Changing a minibinder against Staphylococcus aureus EcfA2

The target is the energy-coupling factor transporter ATP-binding protein EcfA2.

Target sequence: MTIRFDNVSYTYQKGTPYQHQAIHDVNTEFEQGKYYAIVGQTGSGKSTLIQNINALLKPTTGTVTVDDITITHKTKDKYIRPVRKRIGMVFQFPESQLFEDTVEREMIFGPKNFKMNLDEAKNYAHRLLMDLGFSRDVMSQSPFQMSGGQMRKIAIVSILAMNPDIIVVDEPTAGLDPQSKRQVMRLLKSLQTDENKAIILISHDMNEVARYADEVIVMKEGSIVSQTSPKELFKDKKKLADWHIGLPEIVQLQYDFEQKYQTKLKDIALTEEAFVSLYKEWQHEK

Starting binder, the first reference: MTLQEEYKKFKKSLLTLAKELKKEYGYSDEEIAEVLSEVIDKYGKKYFPPPSIEQLLYFVYMIIGN

Structure prediction before any mutation:
């Protein structure tokens, strides 16, 4: 599955005195099997961009092409609905949408509405929940007797139970404890690596971006100003400052080390393990 | 009745309203989302922050189905 943006703009309340162009001149592509991060300041257009991905918003100008389906401002909903099933959307605080009496009923509600095989959907959701640390009997439990962090995981898995090809997640770890945050992020990465899904992550946590993303899309003032690897992004301190993007902790540690010892390591470490490897190599060459 | 039980009943009432607007009155998904937004704004603020229209459209698409 591939999603292509060709000269996309979106204007809220077009034709009124209150109109607001949220994105403009957007050209990009999302491929199944890749992990994307979208970063930028509040108001840079990130939310509007992702809502054009799943066609909640239709482009004001330009086109969004999902495989062989072209979406314009005129495209009717009956032609878009097959696309929405294949693209899962996890908004910030998704636990607010929970309403079923049991976890099982919550997991099959979407699949039932789309006439999917319910046993397959239940088994898939159960496996994902066990990967997130729930007990074997979670499916019979009530979501409303769980902690907020547990309800977050239930809500995320309820979207995944639809078995989408592309999963868009908007700050999925906001407000979670560190263990729950690691579990959610590892699950999302496993969907990419083991199931060939695309992940499209909106995050303000540069540690998450550095650790998990293959590509980083930087948004500024309604447009994409950069789309590169995390390594290339975090090498360019001047652009990061211009874009108000911070450094991951491990990258900052490496730069502090290089300043203190008046040296440059061979590469940028995106993880602690990578930094240790670069440090050991540096030591042997001294 | 607890606040949590009231919240659950409120959400089920929203689902019932959305299905009725679609089936009985032929409302578009966008029109349904606007009605739900107004109901949440008037009666639902004590339970959860008001969602955006786009979040309500996603609710309509995924919860109500075709």
């Amino acid at each position: 599955m591939t999603i292509r943006f060709d000269n996309v703009s979106y204007t809220y309340q077009k034709g009124t005195p209150y109109q607001h162009q949220a994105i403009h001149d957007v050209n990009t592509e999302f491929e199944q099997g890749k992990y994307y991060a979208i970063v930028g300041q509040t108001g840079s257009g990130k939310s509007t961009l992702i809502q054009n991905i799943n066609a909640l918003l239709k482009p004001t100008t330009g086109t969004v092409t999902v495989d062989d389906i072209t979406i314009t401002h005129k495209t009717k909903d009956k032609y878009i609905r097959p696309v929405r099933k294949r693209i899962g959307m996890v908004f910030q605080f998704p636990e607010s949408q929970l309403f079923e009496d049991t976890v099982e009923r919550e997991m099959i509600f979407g699949p039932k509405n789309f006439k999917m095989n319910l046993d397959e959907a239940k088994n898939y959701a159960h496996r994902l929940l066990m990967d997130l640390g729930f007990s074997r009997d979670v499916m019979s439990q009530s979501p409303f007797q769980m902690s907020g962090g547990q309800m977050r995981k239930i809500a995320i898995v309820s979207i995944l139970a639809m078995n989408p090809d592309i999963i868009v997640v908007d700050e999925p770890t906001a407000g979670l404890d560190p263990q729950s945050k690691r579990q959610v992020m590892r699950l999302l990465k496993s969907l990419q690596t083991d199931e060939n899904k695309a992940i499209i992550l909106i995050s303000h946590d540069m540690n998450e971006v550095a650790r998990y993303a293959d590509e980083v899309i930087v948004m500024k003032e309604g447009s994409i100003v950069s789309q590169t690897s995390p390594k290339e992004l975090f090498k360019d301190k001047k652009k990061l400052a211009d874009w108000h993007i911070g450094l991951p902790e491990i990258v900052q540690l490496q730069y502090d080390f290089e300043q203190k010892y008046q040296t440059k390591l061979k590469d940028i470490a995106l993880t602690e393990e990578a930094f240790v490897s670069l440090y050991k190599e540096w030591q042997h060459e001294k | 009745m607890t606040l949590q039980e009231e919240y659950k009943k409120f959400k089920k009432s929203l689902l019932t309203l959305a299905k009725e607007l679609k089936k009985e009155y032929g409302y578009s998904d966008e029109e349904i989302a606007e009605v739900l937004s107004e109901v949440i704004d008037k009666y639902g603020k004590k339970y959860f922050p008001p969602p955006s229209i786009e979040q309500l459209l996603y609710f309509v698409y995924m919860i109500i189905g075709n």

All structures and effects on binding described here are computed, not measured.

1. Does changing the binder's Gln55 to Leu leave binding unchanged? Yes, predicted binding is about the same. Both side chains lie against the target's Phe91 from helix 3, and leucine also reaches Gln97. Elsewhere, binder Lys8 loses its salt bridge to target Asp101 while new hydrogen bonds form, so gains and losses may cancel. The reference keeps Gln55.

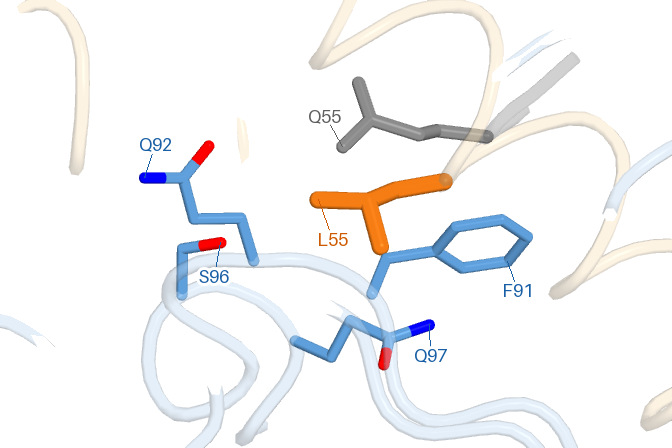
Gln55 to Leu beside Phe91 and Gln97, with the old side chain gray, the new one orange and target residues blue. Each close-up shows one of several predicted models, with close polar atoms joined by dashes; some don't hold up in repeat predictions, and the text doesn't count them.

2. Is the Lys11 to Arg variant an improvement? No, its predicted binding is neither better nor worse. In helix 1, lysine rests against the target's Phe99 and hydrogen-bonds to the backbone of Ser96 and Leu98. Arginine trades the Ser96 bond for one to Glu95 and leans on Leu98 too. One long, positive side chain seems to serve much like the other, and the reference stands.

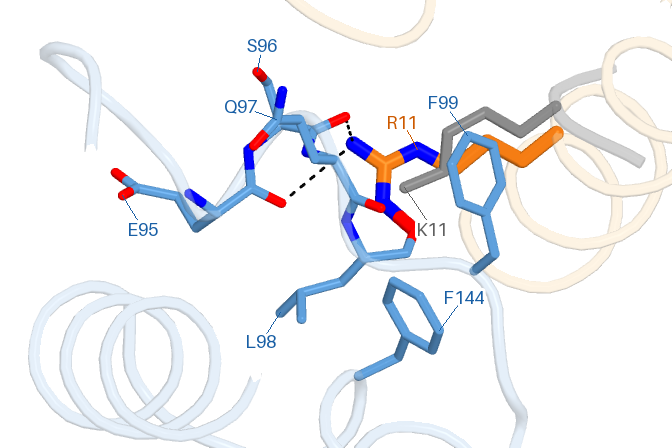
Lys11 to Arg near the target's Glu95, Ser96, Leu98 and Phe99.

3. Does Lys11 to Met weaken or strengthen the binder's grip? It greatly strengthens the predicted grip. Methionine gives up lysine's hydrogen bonds but stays against the target's Phe99. Binder Tyr7 now bonds to the target's Leu98 backbone and contacts Leu98 and Phe144. This greasy patch probably prefers an uncharged side chain to lysine or arginine, whose charges are costly to shield from water. The Met11 variant becomes the reference.

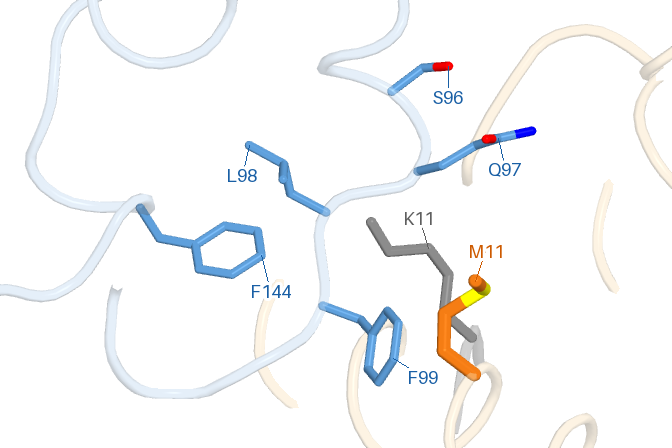
Lys11 to Met near the target's Leu98, Phe99 and Phe144.

4. Does Ser52 to Ala leave binding unchanged? No, predicted binding falls sharply. Neither residue makes lasting contact with the target from this loop before helix 3, yet binder Tyr7 loses its bonds to the target's Ser96 and Leu98 backbone. The serine hydroxyl may help shape the binder, though the contacts cannot establish that. Ser52 stays.

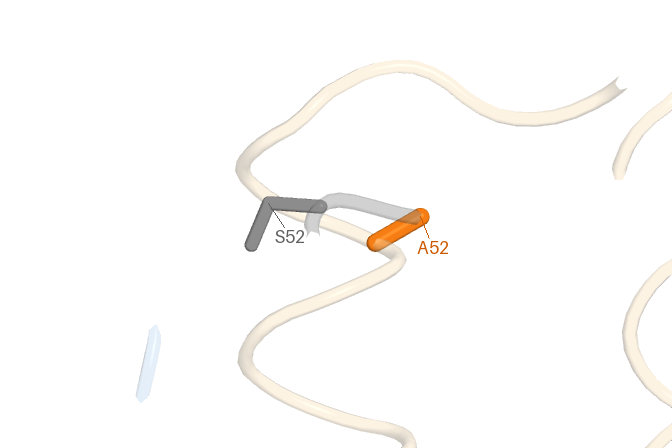
Ser52 to Ala, with no target residue near enough to show.

5. Does Tyr58 to Phe improve binding? No, the prediction is a large regression. From helix 3, tyrosine nestles among the target's Leu56, Met89 and Phe91 and hydrogen-bonds to the Met89 backbone. With phenylalanine, the binder cannot be placed reliably. Only the hydroxyl has been removed, which suggests that its bond anchors the interface. The change is dropped.

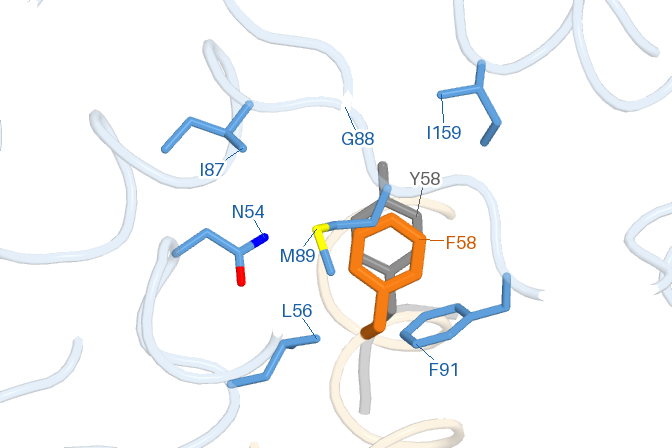
Tyr58 to Phe among the target's Leu56, Met89 and Phe91.

6. Does Asp29 to Glu loosen or tighten the grip? Neither, the modelled grip is essentially unchanged. Both acids, in helix 2, form a salt bridge with the target's Arg81 while sitting near the like charge of Asp77. The extra length appears to alter neither attraction nor repulsion much, and the reference keeps Asp29.

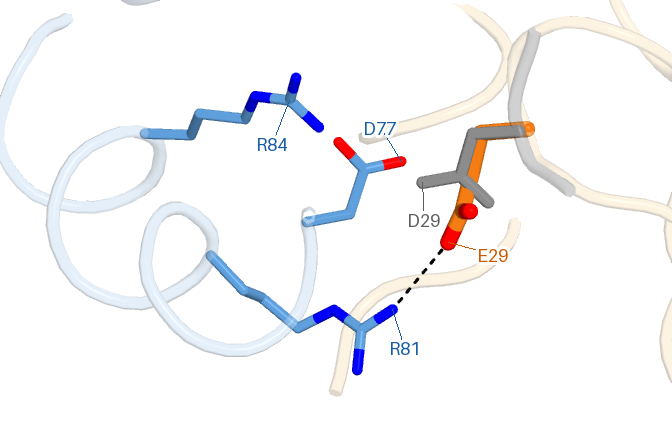
Asp29 to Glu near the target's Asp77, Arg81 and Arg84.

7. Is binding the same after Phe59 to Val? No, it is predicted to drop steeply. This helix 3 phenylalanine only grazes the target's Phe99 and Phe109, and valine meets Gln97 instead. Binder Tyr7 meanwhile loses its hold on the target's Leu98 and Phe99. The large ring may support the neighboring binder side chains in a way that a small, branched one cannot. Phe59 stays.

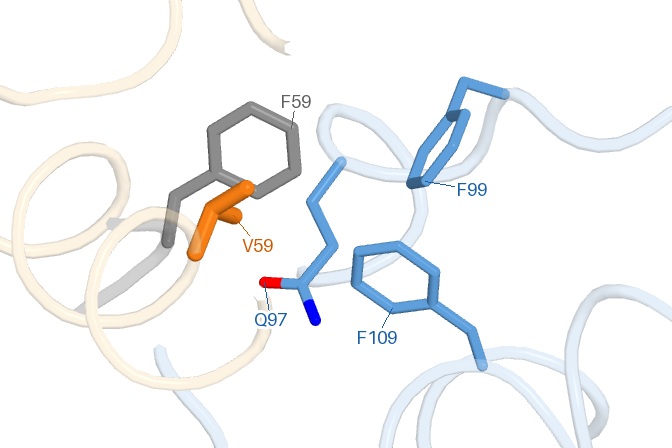
Phe59 to Val near the target's Gln97, Phe99 and Phe109.

8. Does the Tyr61 to Asn variant bind better? No, it is predicted to bind worse. Asparagine preserves this helix 3 position's contact and hydrogen bond with the target's Arg84, but loses tyrosine's contact with Leu56. The binder shifts, and its Tyr7 lets go of the target's Ser96 and Leu98. The ring's bulk probably helps seat the helix, so a hydrogen bond alone falls short. The reference is unchanged.

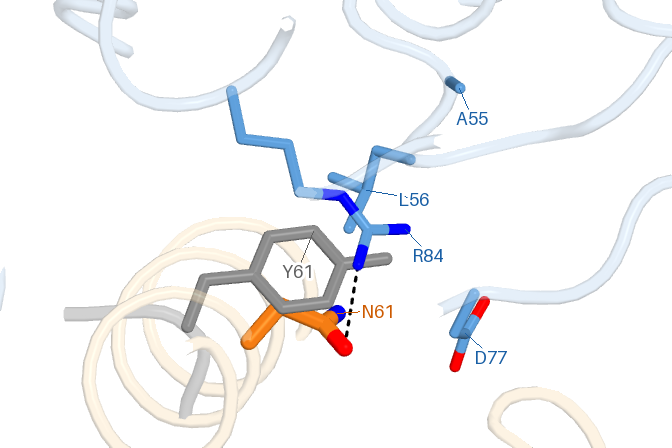
Tyr61 to Asn near the target's Leu56 and Arg84.

9. Does Asn66 to Asp weaken or strengthen the hold? Neither, the computed hold is much the same. The binder's last residue stays against the target's Phe114, adding a salt bridge to Lys85 and a backbone bond to Asn113. At a chain end, where motion and water compete with such pairings, they may be worth little. The reference keeps Asn66.

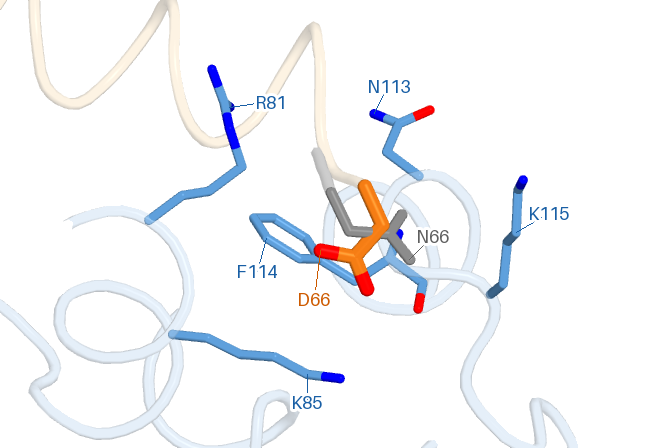
Asn66 to Asp beside the target's Lys85, Asn113 and Phe114.

10. Does Gln55 to His leave binding as it is? No, predicted binding goes down a long way. Histidine keeps the contact with the target's Phe91, reaches Gln97, and hydrogen-bonds to Ser96 and the Gln92 backbone. However, binder Tyr7 parts from the target's Leu98 and Phe99. Since leucine is tolerated in step 1, the rigid, polar ring may be gaining its local bonds at the expense of the wider fit. Gln55 stays.

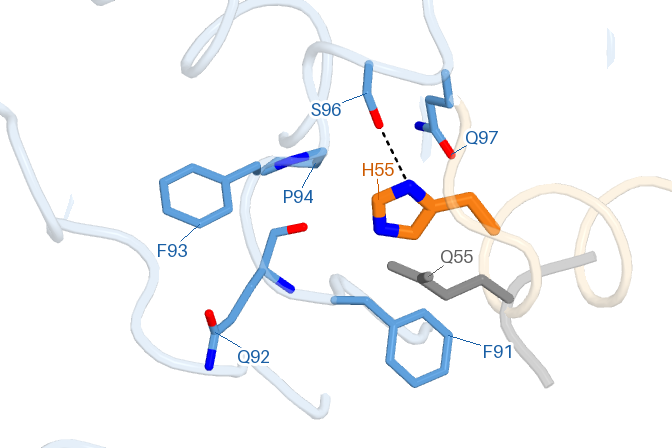
Gln55 to His among the target's Phe91, Gln92, Ser96 and Gln97.

11. Is Gly65 to Gln an improvement? No, it is a severe predicted setback. In the loop after helix 3, glycine's backbone hydrogen-bonds to the target's Arg81. The glutamine variant yields no trustworthy arrangement of the complex. Glycine can adopt backbone angles that strain other residues and takes up little room, and either property could matter here. The change is discarded.

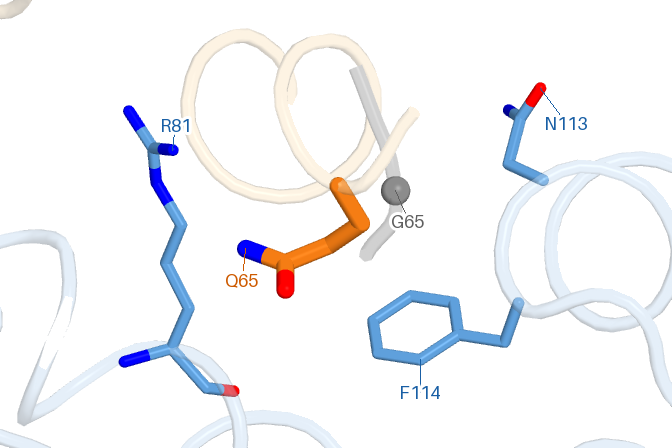
Gly65 to Gln near the target's Arg81, Asn113 and Phe114.

12. Does Lys8 to Arg make the grip weaker or stronger? Neither, the expected grip hardly moves. Both residues form a salt bridge from helix 1 to the target's Asp101. Lysine also touches Phe144, whereas arginine lies along Phe99 and Asp101 and bonds to the Phe99 backbone. Either positive side chain seems adequate, and the reference keeps Lys8.

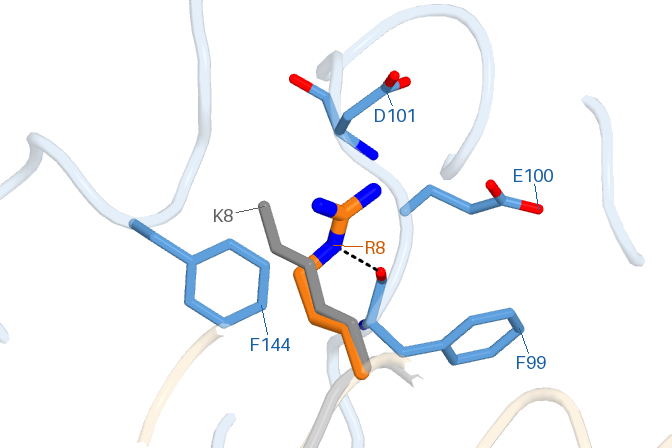
Lys8 to Arg near the target's Phe99, Asp101 and Phe144.

13. Does Tyr58 to Ile leave binding unchanged? No, predicted binding declines sharply. As in step 5, the model finds no dependable placement for the binder. Isoleucine lacks both the ring that meets the target's Leu56, Met89 and Phe91 and the hydroxyl that bonds to the Met89 backbone. Together, the variants suggest that being hydrophobic is not enough here. Tyr58 stays.

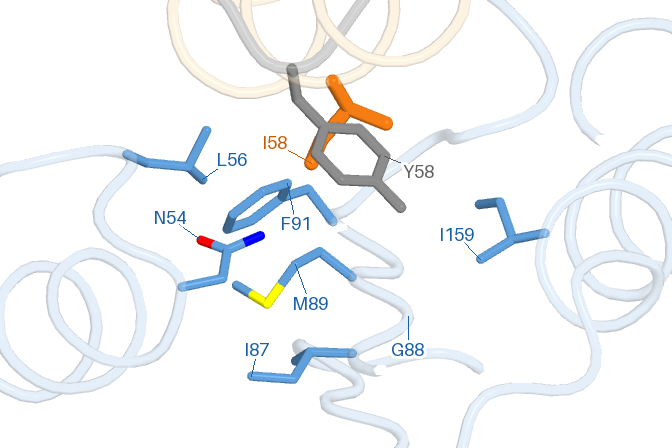
Tyr58 to Ile among the target's Leu56, Met89 and Phe91.

14. Does the Ile63 to Ala variant bind better? Yes, it is a predicted improvement. Alanine gives up isoleucine's contact with the target's Phe109 but keeps the backbone bond to Asn113, and binder Leu15 loses touch with target Phe99. Those losses do not explain a gain. Alanine may relieve crowding, or its strong helix preference may steady the end of helix 3. This variant, carrying Met11 and Ala63, becomes the reference.

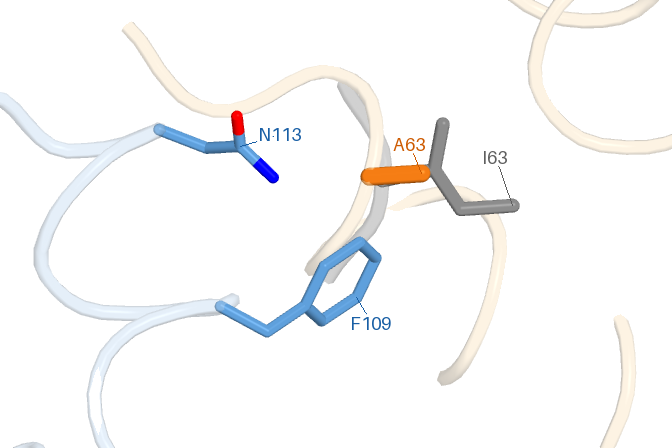
Ile63 to Ala beside the target's Phe109 and Asn113.

15. Does Ile64 to Val weaken or strengthen the grip? It weakens the predicted grip. At the end of helix 3, isoleucine just brushes the target's Arg81 and Asn113, while the shorter valine makes no lasting contact. Binder Asn66 also loses its backbone bond to target Asn113, so isoleucine may help position the binder's tail. Ile64 stays.

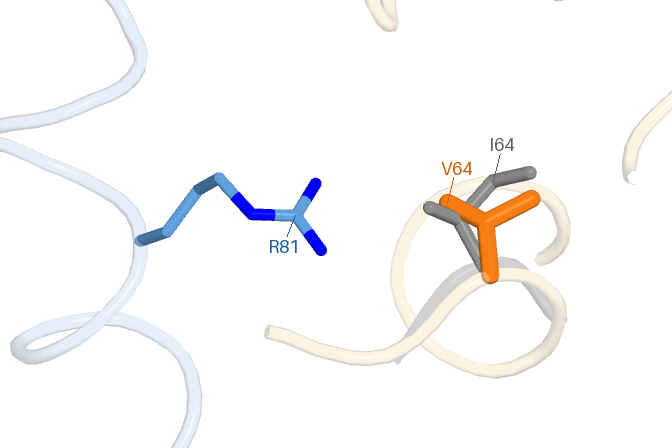
Ile64 to Val near the target's Arg81.

16. Is binding unaffected by Leu15 to Phe? No, a large loss is predicted. Both side chains meet the target's Phe109 from helix 1. Binder Lys19 gains a hydrogen bond to target Asn113, while binder Lys22 comes near the like charge of target Arg81. These shifts hardly account for so large a fall, but the ring may be too bulky for the space. The reference keeps Leu15.

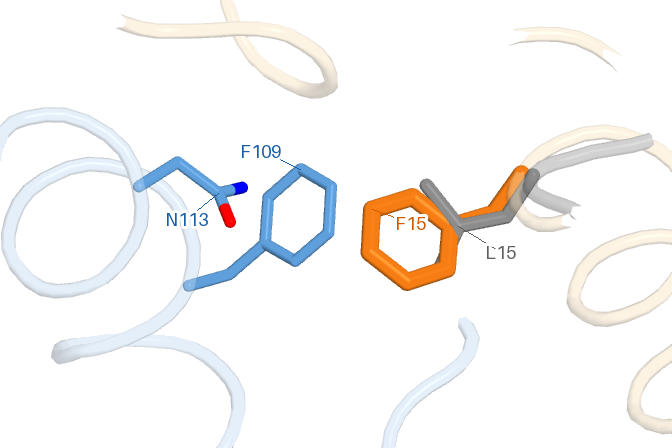
Leu15 to Phe beside the target's Phe109 and Asn113.

The best design overall carries Lys11 to Met and Ile63 to Ala, and is predicted to bind far better than the starting binder.

Final sequence: MTLQEEYKKFMKSLLTLAKELKKEYGYSDEEIAEVLSEVIDKYGKKYFPPPSIEQLLYFVYMAIGN

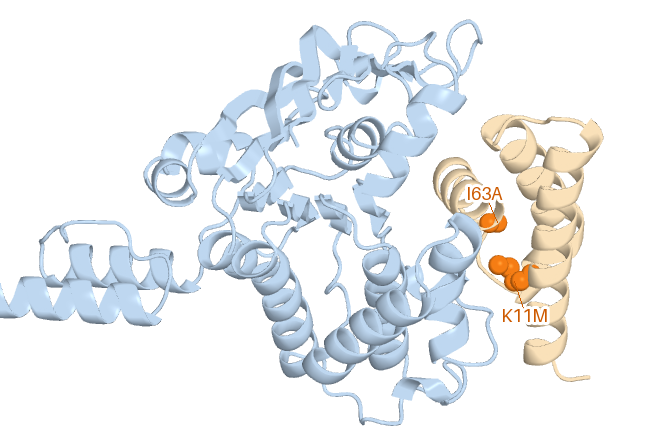
The final complex, with the target pale blue, the binder pale orange and the changed side chains, Met11 and Ala63, as orange spheres.

What does this target want from a binder? On helix 3, the predictions favor Tyr58, with its hydroxyl bonded to the target's Met89 backbone, flanked by the large rings of Phe59 and Tyr61. Position 55, against target Phe91, accepts glutamine or leucine but not histidine. The helix does best ending in a small Ala63 and a full-length Ile64, followed by Gly65.

On helix 1, the predictions favor uncharged Met11 against the target's Phe99, with binder Tyr7 lying along target Leu98, Phe99 and Phe144, and leucine rather than phenylalanine at 15. Positions 8, 29 and 66 look more forgiving, taking lysine or arginine, aspartate or glutamate, and asparagine or aspartate, respectively.

The predictions argue against shrinking the helix 3 rings, replacing Gly65, or assuming that a residue off the interface, such as Ser52, is free to change. Added hydrogen bonds and salt bridges are no guarantee of a predicted gain, especially when the binder's Tyr7 loses its place.